# Tuning a nanobody against a Flavobacteriales glyoxalase

The starting design is a 117-residue nanobody with no reliably predicted position on its target, a glyoxalase from Flavobacteriales. All structures and binding effects here are computed, not measured.

Target sequence: MTSKIELRENLNIEISESVTAEELFQNTVLRPVIKLQNDVFMTHFFHYLNNMKINWESFSSEKRNTFIENSFQKDNILKNTYIGMVIGMMDAEELQIYYKENKMFNKRIINMITERLKSQIVK

Starting nanobody: QLQLVESGGGLVQAGGSMRLSCAASGSISTKIMGWHRQAPGKQRELVAAIARLGTYYDDSVKGRFTISRDNTKNTVYLQMNSLKVEDTAVYYCARLTIEGGKLYDYWGQGTQVTVSS

Backbone model:
Amino acid sequence: MTSKIELRENLNIEISESVTAEELFQNTVLRPVIKLQNDVFMTHFFHYLNNMKINWESFSSEKRNTFIENSFQKDNILKNTYIGMVIGMMDAEELQIYYKENKMFNKRIINMITERLKSQIVK
Amino acid sequence: QLQLVESGGGLVQAGGSMRLSCAASGSISTKIMGWHRQAPGKQRELVAAIARLGTYYDDSVKGRFTISRDNTKNTVYLQMNSLKVEDTAVYYCARLTIEGGKLYDYWGQGTQVTVSS
């Protein structure tokens, strides 16, 4: 006699994992938060440029791309600030999931923010 | 223990529309919920998922399917438009989790969707 529990376990055995749990979290939690926070990200980055006294208008598109990439690779304060702006929008259950793989999720967060900024302020 | 019951399946002609429902025995407002499908002879695949702030769609259904939920009814919906014969499958509702290496920890019984040409 097959119970509901046994049926669920049998169905799980047959499941094709077309998307990982981490990729699903990225697409259903991280990307929406990053979209929501876009104006905050842009505001902070222009303040960052002002504090560094960067003549952004004089940069070529290539130099703008490289500067954004290097800033997020090398400036830990900048990285942690942006990570904080993302994880601060999570509820407690989402945050607990984040902490299970937070080093990996941090890399994904920084990559997505870097690409998002490049797409908006490099042209 | 969360229980999930799918409904709304049946026979539909290609190009038609259908809405599936997944009634939950408890609150789903903070949960990540998903719709999966399994065609005959194929592995079960994730079709769409919904979380608090975002949704996910498999590329094969983007623009045709819409996942939504009504938290007052503890129900998740899958609106399926522009249906194709390839969409024929048993459709399952599940709660998604990362805990214990499981992607999903609760499943419904499934509802059959058959798309005829």
């Amino acid at each position: 006699m097959t119970s509901k529990i046994e049926l669920r376990e049998n169905l799980n055995i047959e499941i094709s994992e077309s998307v990982t749990a981490e990729e699903l979290f990225q697409n259903t939690v991280l990307r929406p938060v990053i979209k929501l926070q876009n104006d905050v990200f842009m505001t902070h980055f222009f303040h960052y440029l002002n504090n560094m006294k960067i003549n952004w208008e004089s940069f070529s598109s290539e130099k703008r791309n490289t500067f954004i990439e290097n800033s997020f690779q090398k400036d830990n304060i900048l990285k942690n600030t942006y990570i904080g702006m993302v994880i601060g929008m999570m509820d407690a259950e989402e945050l607990q999931i984040y902490y299970k793989e937070n080093k990996m999720f941090n890399k994904r967060i920084i990559n997505m923010i870097t690409e998002r900024l490049k797409s908006q302020i490099v042209k | 223990q969360l229980q999930l019951v799918e409904s709304g399946g049946g026979l539909v002609q290609a190009g038609g529309s259908m809405r599936l429902s997944c009634a939950a025995s408890g609150s789903i407002s903070t949960k990540i919920m998903g719709w999966h499908r399994q065609a005959p002879g194929k592995q079960r695949e994730l079709v769409a998922a919904i979380a608090r702030l975002g949704t996910y769609y498999d590329d094969s259904v983007k623009g045709r399917f819409t996942i939504s939920r009504d938290n007052t009814k503890n129900t998740v919906y899958l609106q399926m438009n522009s249906l194709k014969v390839e969409d024929t499958a048993v459709y399952y509702c599940a709660r998604l989790t990362i805990e214990g290496g499981k992607l999903y920890d609760y499943w419904g019984q499934g509802t059959q969707v058959t798309v005829s040409s």

Numbering runs sequentially along each chain, without an antibody scheme. Each candidate makes one mutation in the reference, the best nanobody so far.

## 1. L103I

Problem: Binder L103, in CDR3, has no dependable contacts. Would L103I outcompete the reference?

Solution: No, it is predicted to lose. Isoleucine branches nearer the backbone, but neither design sits clearly enough to explain the loss.

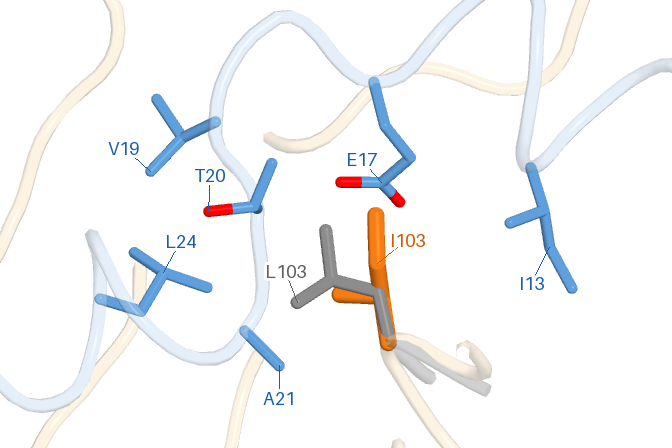
L103I, with the old side chain gray, the new one orange, and target residues including A21 and L24 blue. Here and below, any dashes link polar atoms that lie close in one sampled model; only those that persist from model to model count as bonds in the text.

## 2. E99D

Problem: E99D shortens a CDR3 acid whose partners are uncertain. Claim: it binds better than the reference. Agree or disagree?

Solution: Disagree; predicted binding is worse. The placement stays unresolved, leaving the cause open.

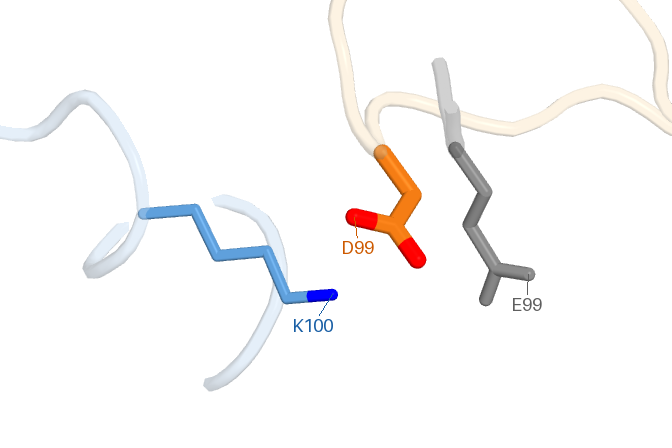
E99D with target K100.

## 3. L53V

Problem: Binder L53, in CDR2, cannot be placed reliably on the target. Would the smaller side chain of L53V hurt the grip?

Solution: Yes, it is expected to weaken binding. Lost hydrophobic reach is possible, though no trustworthy contacts confirm it.

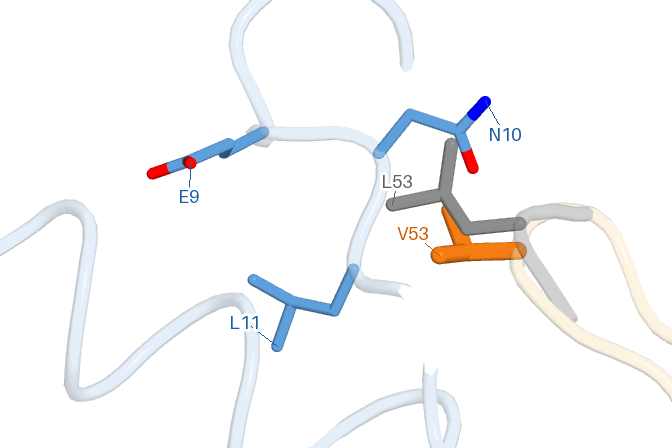
L53V overlaid near target E9, N10 and L11.

## 4. Y106A

Problem: Y106A removes a CDR3 ring with no established partners. Does it help, hurt, or stay neutral?

Solution: Neutral, by prediction. The pose remains uncertain, and the ring appears dispensable in this background.

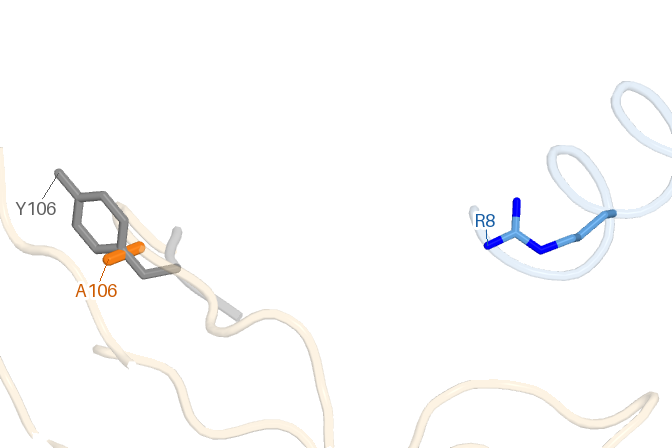
Y106A with target R8.

## 5. L96Y

Problem: L96Y puts an aromatic ring at a CDR3 position whose contacts are unknown. Would it outcompete the reference?

Solution: No, it is computed to lose. Without a settled pose, the reason is unclear.

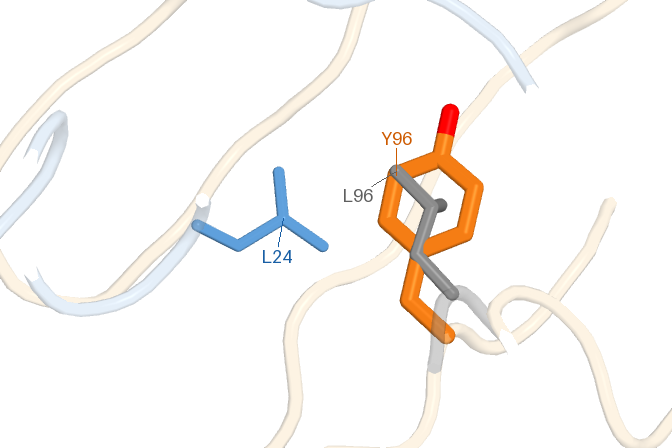
L96Y overlaid near target L24.

## 6. Y56H

Problem: Binder Y56, in CDR2, has no assignable contacts. Claim: Y56H makes a better binder. Agree or disagree?

Solution: Disagree; predicted binding is about equal, so tyrosine stays. Histidine rests against target L24 and N27, suggesting that a smaller ring can serve here.

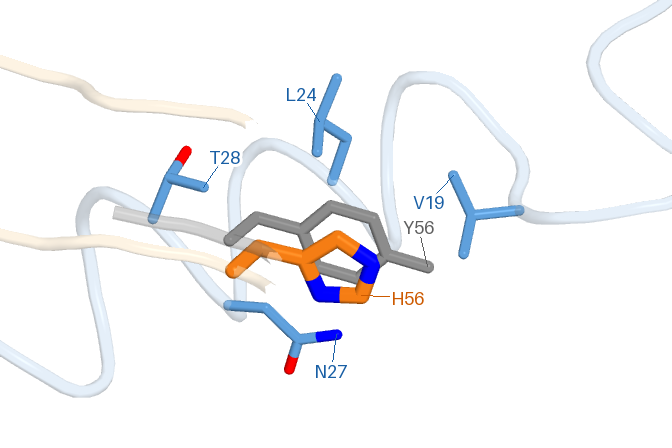
Y56H with target V19, L24, N27 and T28.

## 7. A49L

Problem: A49L enlarges a small CDR2 residue with undefined contacts. Would it hurt the grip?

Solution: Yes, modelled binding weakens. Leucine may crowd its neighbours, but the placement is too doubtful to tell.

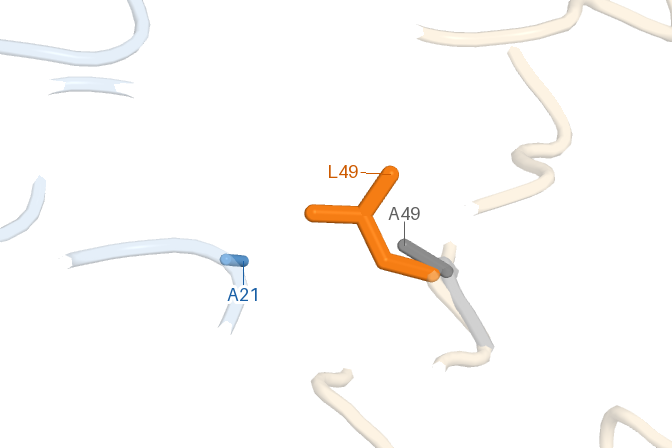
A49L overlaid near target A21.

## 8. I32L

Problem: Binder I32, in CDR1, has no clear target partners. Rate I32L: helps, hurts, or neutral?

Solution: It helps predicted binding and becomes the reference. The nanobody now has a defined pose, with L32 grazing target L24 and T28. Such light contact explains little; the shifted branch may help nearby loops settle.

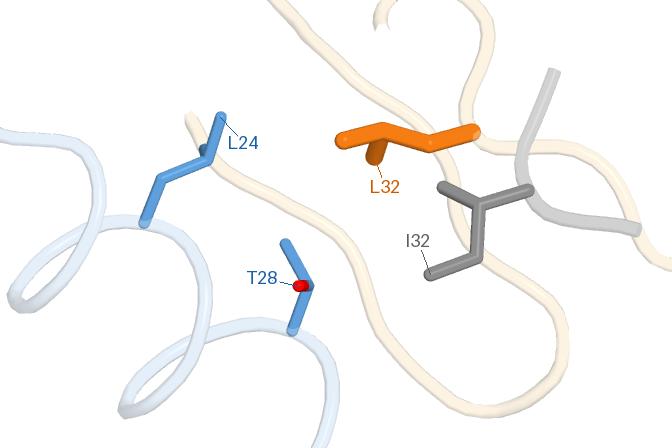
I32L with target L24 and T28.

## 9. Y56A

Problem: Binder Y56 now lies against target V19 and L24. Would Y56A outcompete the reference?

Solution: No, it is predicted to lose by a wide margin. The pose becomes uncertain, probably because alanine cannot cover this hydrophobic patch.

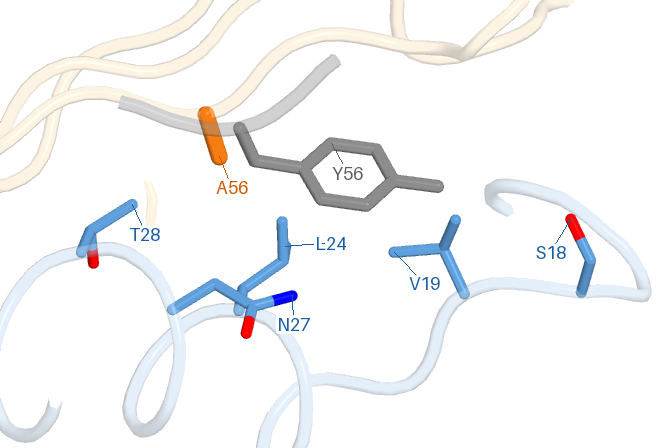
Y56A with target V19, L24 and N27.

## 10. Y56K

Problem: Y56K replaces the same ring, which covers target V19 and L24, with a long, charged chain. Claim: it binds better. Agree or disagree?

Solution: Disagree; computed binding is far worse, and no dependable pose remains. Length alone seems insufficient: lysine lacks a flat face and brings charge to a nonpolar surface.

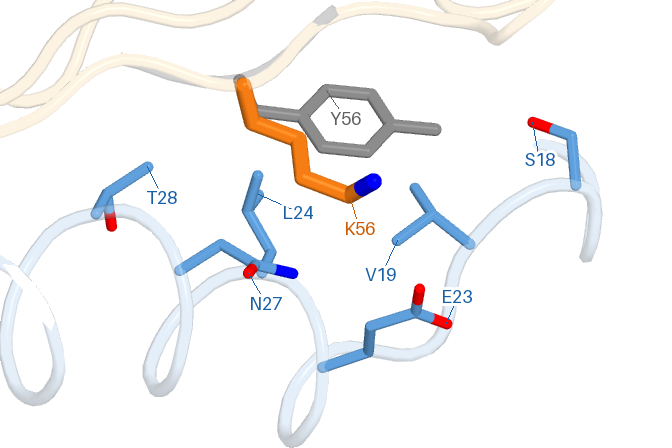
Y56K overlaid near target V19, E23, L24 and N27.

## 11. Y104Q

Problem: Binder Y104, in CDR3, leans on target I13 and E14. Would Y104Q hurt the grip?

Solution: No, binding is expected to hold steady, and the reference stays. The pose shifts and glutamine makes no lasting target contact, so the ring's contribution may be small or offset by the movement.

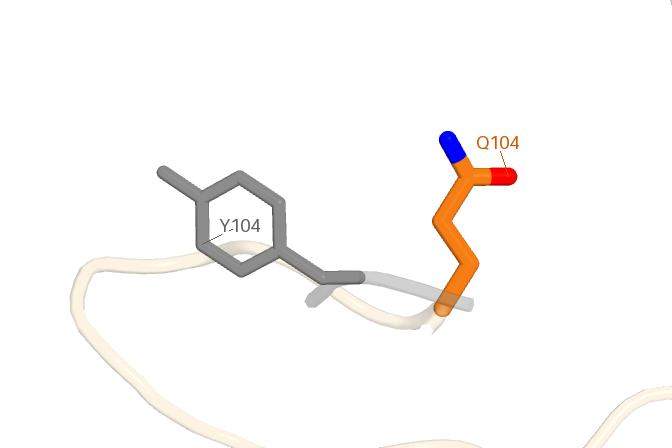
Y104Q overlaid, with no target residue close enough to draw.

## 12. Y56N

Problem: Y56N puts a small amide where the binder's tyrosine meets target V19 and L24. Does it help, hurt, or stay neutral?

Solution: It hurts predicted binding. Asparagine touches target N27 but leaves the hydrophobic pair. That foothold may explain why it costs less than alanine or lysine.

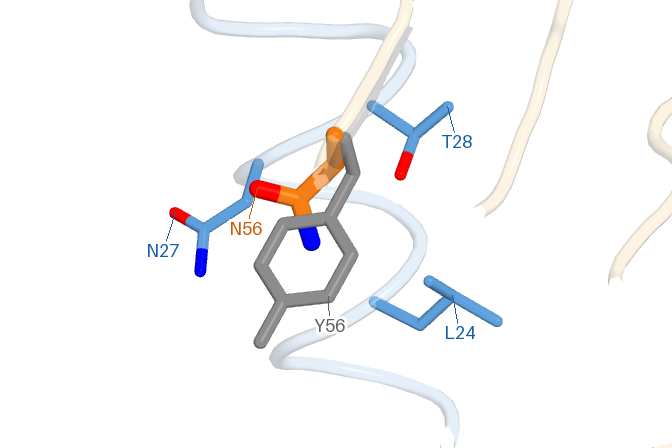
Y56N overlaid near target L24, N27 and T28.

## 13. R52W

Problem: Binder R52, in CDR2, forms salt bridges with target D91 and E94, presses against D91, and hydrogen-bonds to the M89 backbone. Would R52W outcompete the reference?

Solution: No, it is predicted to fall far behind, and its placement becomes unreliable. Neutral tryptophan cannot form salt bridges, so it probably removes an anchor on this acidic patch.

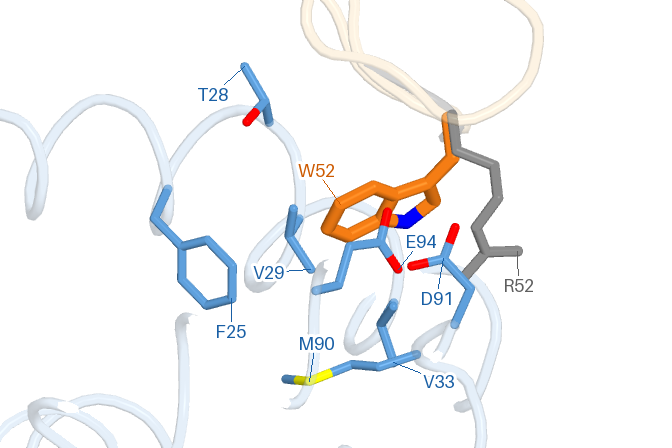
R52W overlaid near target M90, D91 and E94.

## 14. L103V

Problem: Binder L103 now sits against target A21 and L24. Claim: L103V makes a better binder. Agree or disagree?

Solution: Agree; modelled binding improves, and this becomes the reference. Valine keeps both contacts and adds packing and a backbone-to-backbone hydrogen bond with target S16.

The pose shifts. Binder R44 gains a salt bridge with target E14. Binder L46 trades target L24 for V19 and gains a backbone hydrogen bond to target S18, while binder I98 loses target A21. Valine's smaller size may let the backbones approach. Isoleucine, similarly branched but larger, fares worse than leucine in the starting background, so branching alone is an unlikely explanation.

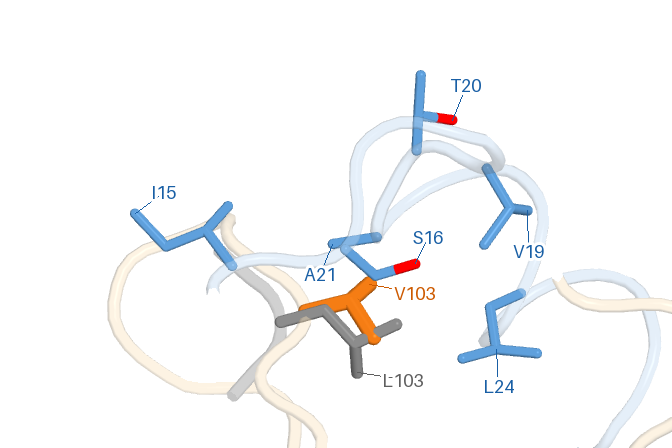
L103V with target S16, A21 and L24.

## 15. D105A

Problem: Binder D105, in CDR3, shares a backbone-to-backbone hydrogen bond with target E14. Would D105A hurt the grip?

Solution: No, it is predicted to improve it, and the mutation is kept. The backbone bond survives, and binder H36 and W107 gain hydrogen bonds to target S16 and E14, respectively. Binder R44 loses its bridge to target E14, while binder K102 and W107 leave target I15 and N12, respectively. Removing a negative charge beside target E14 plausibly eases repulsion.

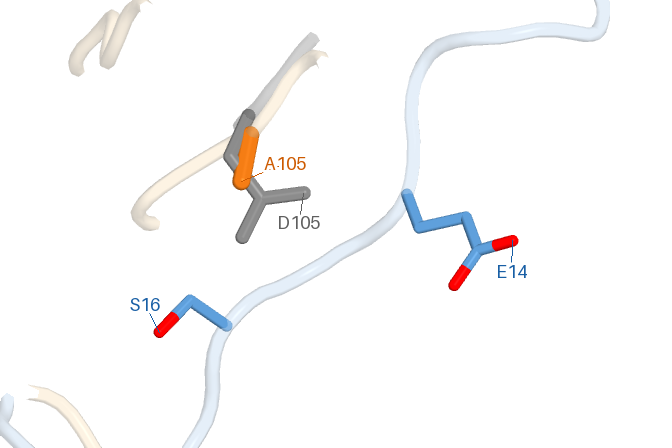
D105A with target E14 and S16.

## 16. T30N

Problem: Binder T30, in CDR1, only brushes target D91. Rate T30N: helps, hurts, or neutral?

Solution: Neutral for computed binding, so threonine stays. Asparagine makes the same glancing contact, suggesting that neither contributes much.

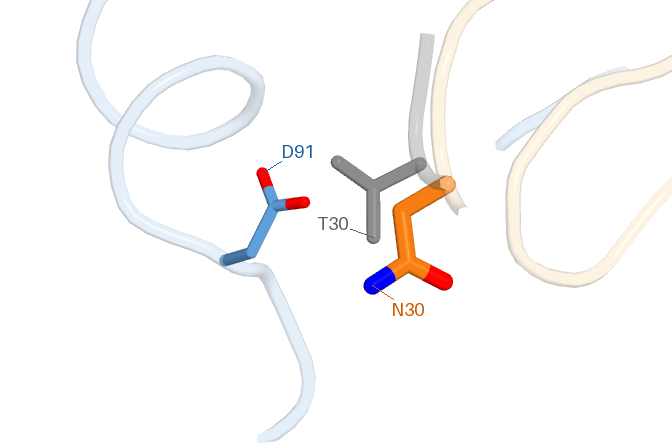
T30N with target D91.

## 17. E99D

Problem: Binder E99 now forms a salt bridge with target R8. Would E99D outcompete the current reference?

Solution: Plausibly not; they are predicted to be evenly matched, and glutamate stays. Aspartate pairs with target K100 instead, perhaps exchanging one bridge for a comparable one. The same mutation hurts the starting design, so this tolerance appears to depend on context.

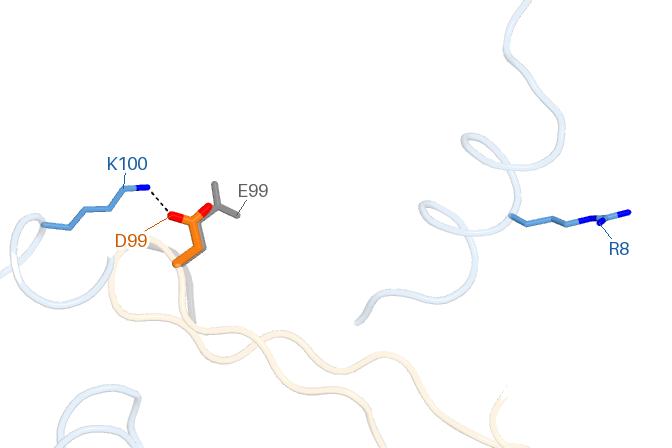
E99D with target R8 and K100.

## The final design and what the target wants

The best design carries I32L, L103V and D105A. It is predicted to bind far better than the start, with moderate confidence in its modelled interface.

Final nanobody: QLQLVESGGGLVQAGGSMRLSCAASGSISTKLMGWHRQAPGKQRELVAAIARLGTYYDDSVKGRFTISRDNTKNTVYLQMNSLKVEDTAVYYCARLTIEGGKVYAYWGQGTQVTVSS

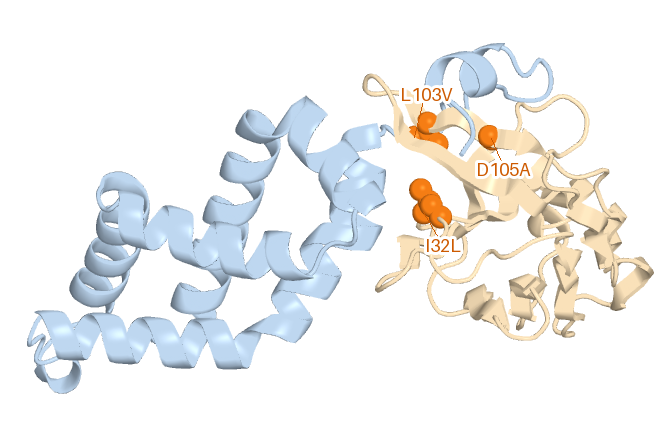
The final complex, with the target pale blue, the binder pale orange, and the side chains from I32L, L103V and D105A as orange spheres.

The predictions favor hydrophobic cover for the target's helical surface around L24, supplied by binder L32, Y56, I98 and V103. Leucine is preferred over isoleucine at binder position 32, and compact valine at 103. Position 56 appears to need a ring: tyrosine serves, and histidine matches it in the starting background.

Along the target's loop, they favor backbone pairing, from binder V103 to target S16 and from binder A105 to target E14, supported by the nanobody's framework residues H36 and W107. Small, uncharged side chains seem to suit this close approach.

They also favor complementary charges: binder R52 against target D91 and E94, and either acid at binder position 99 near target R8 or K100. Binder R95 pairs with target E93, though no candidate tests it. Binder positions 30, 104 and 106 tolerate the substitutions tried.

Above all, the predictions argue against losing the ring at binder position 56 or trading the arginine at 52 for tryptophan. They also disfavor aspartate at 105, beside the target's acidic E14.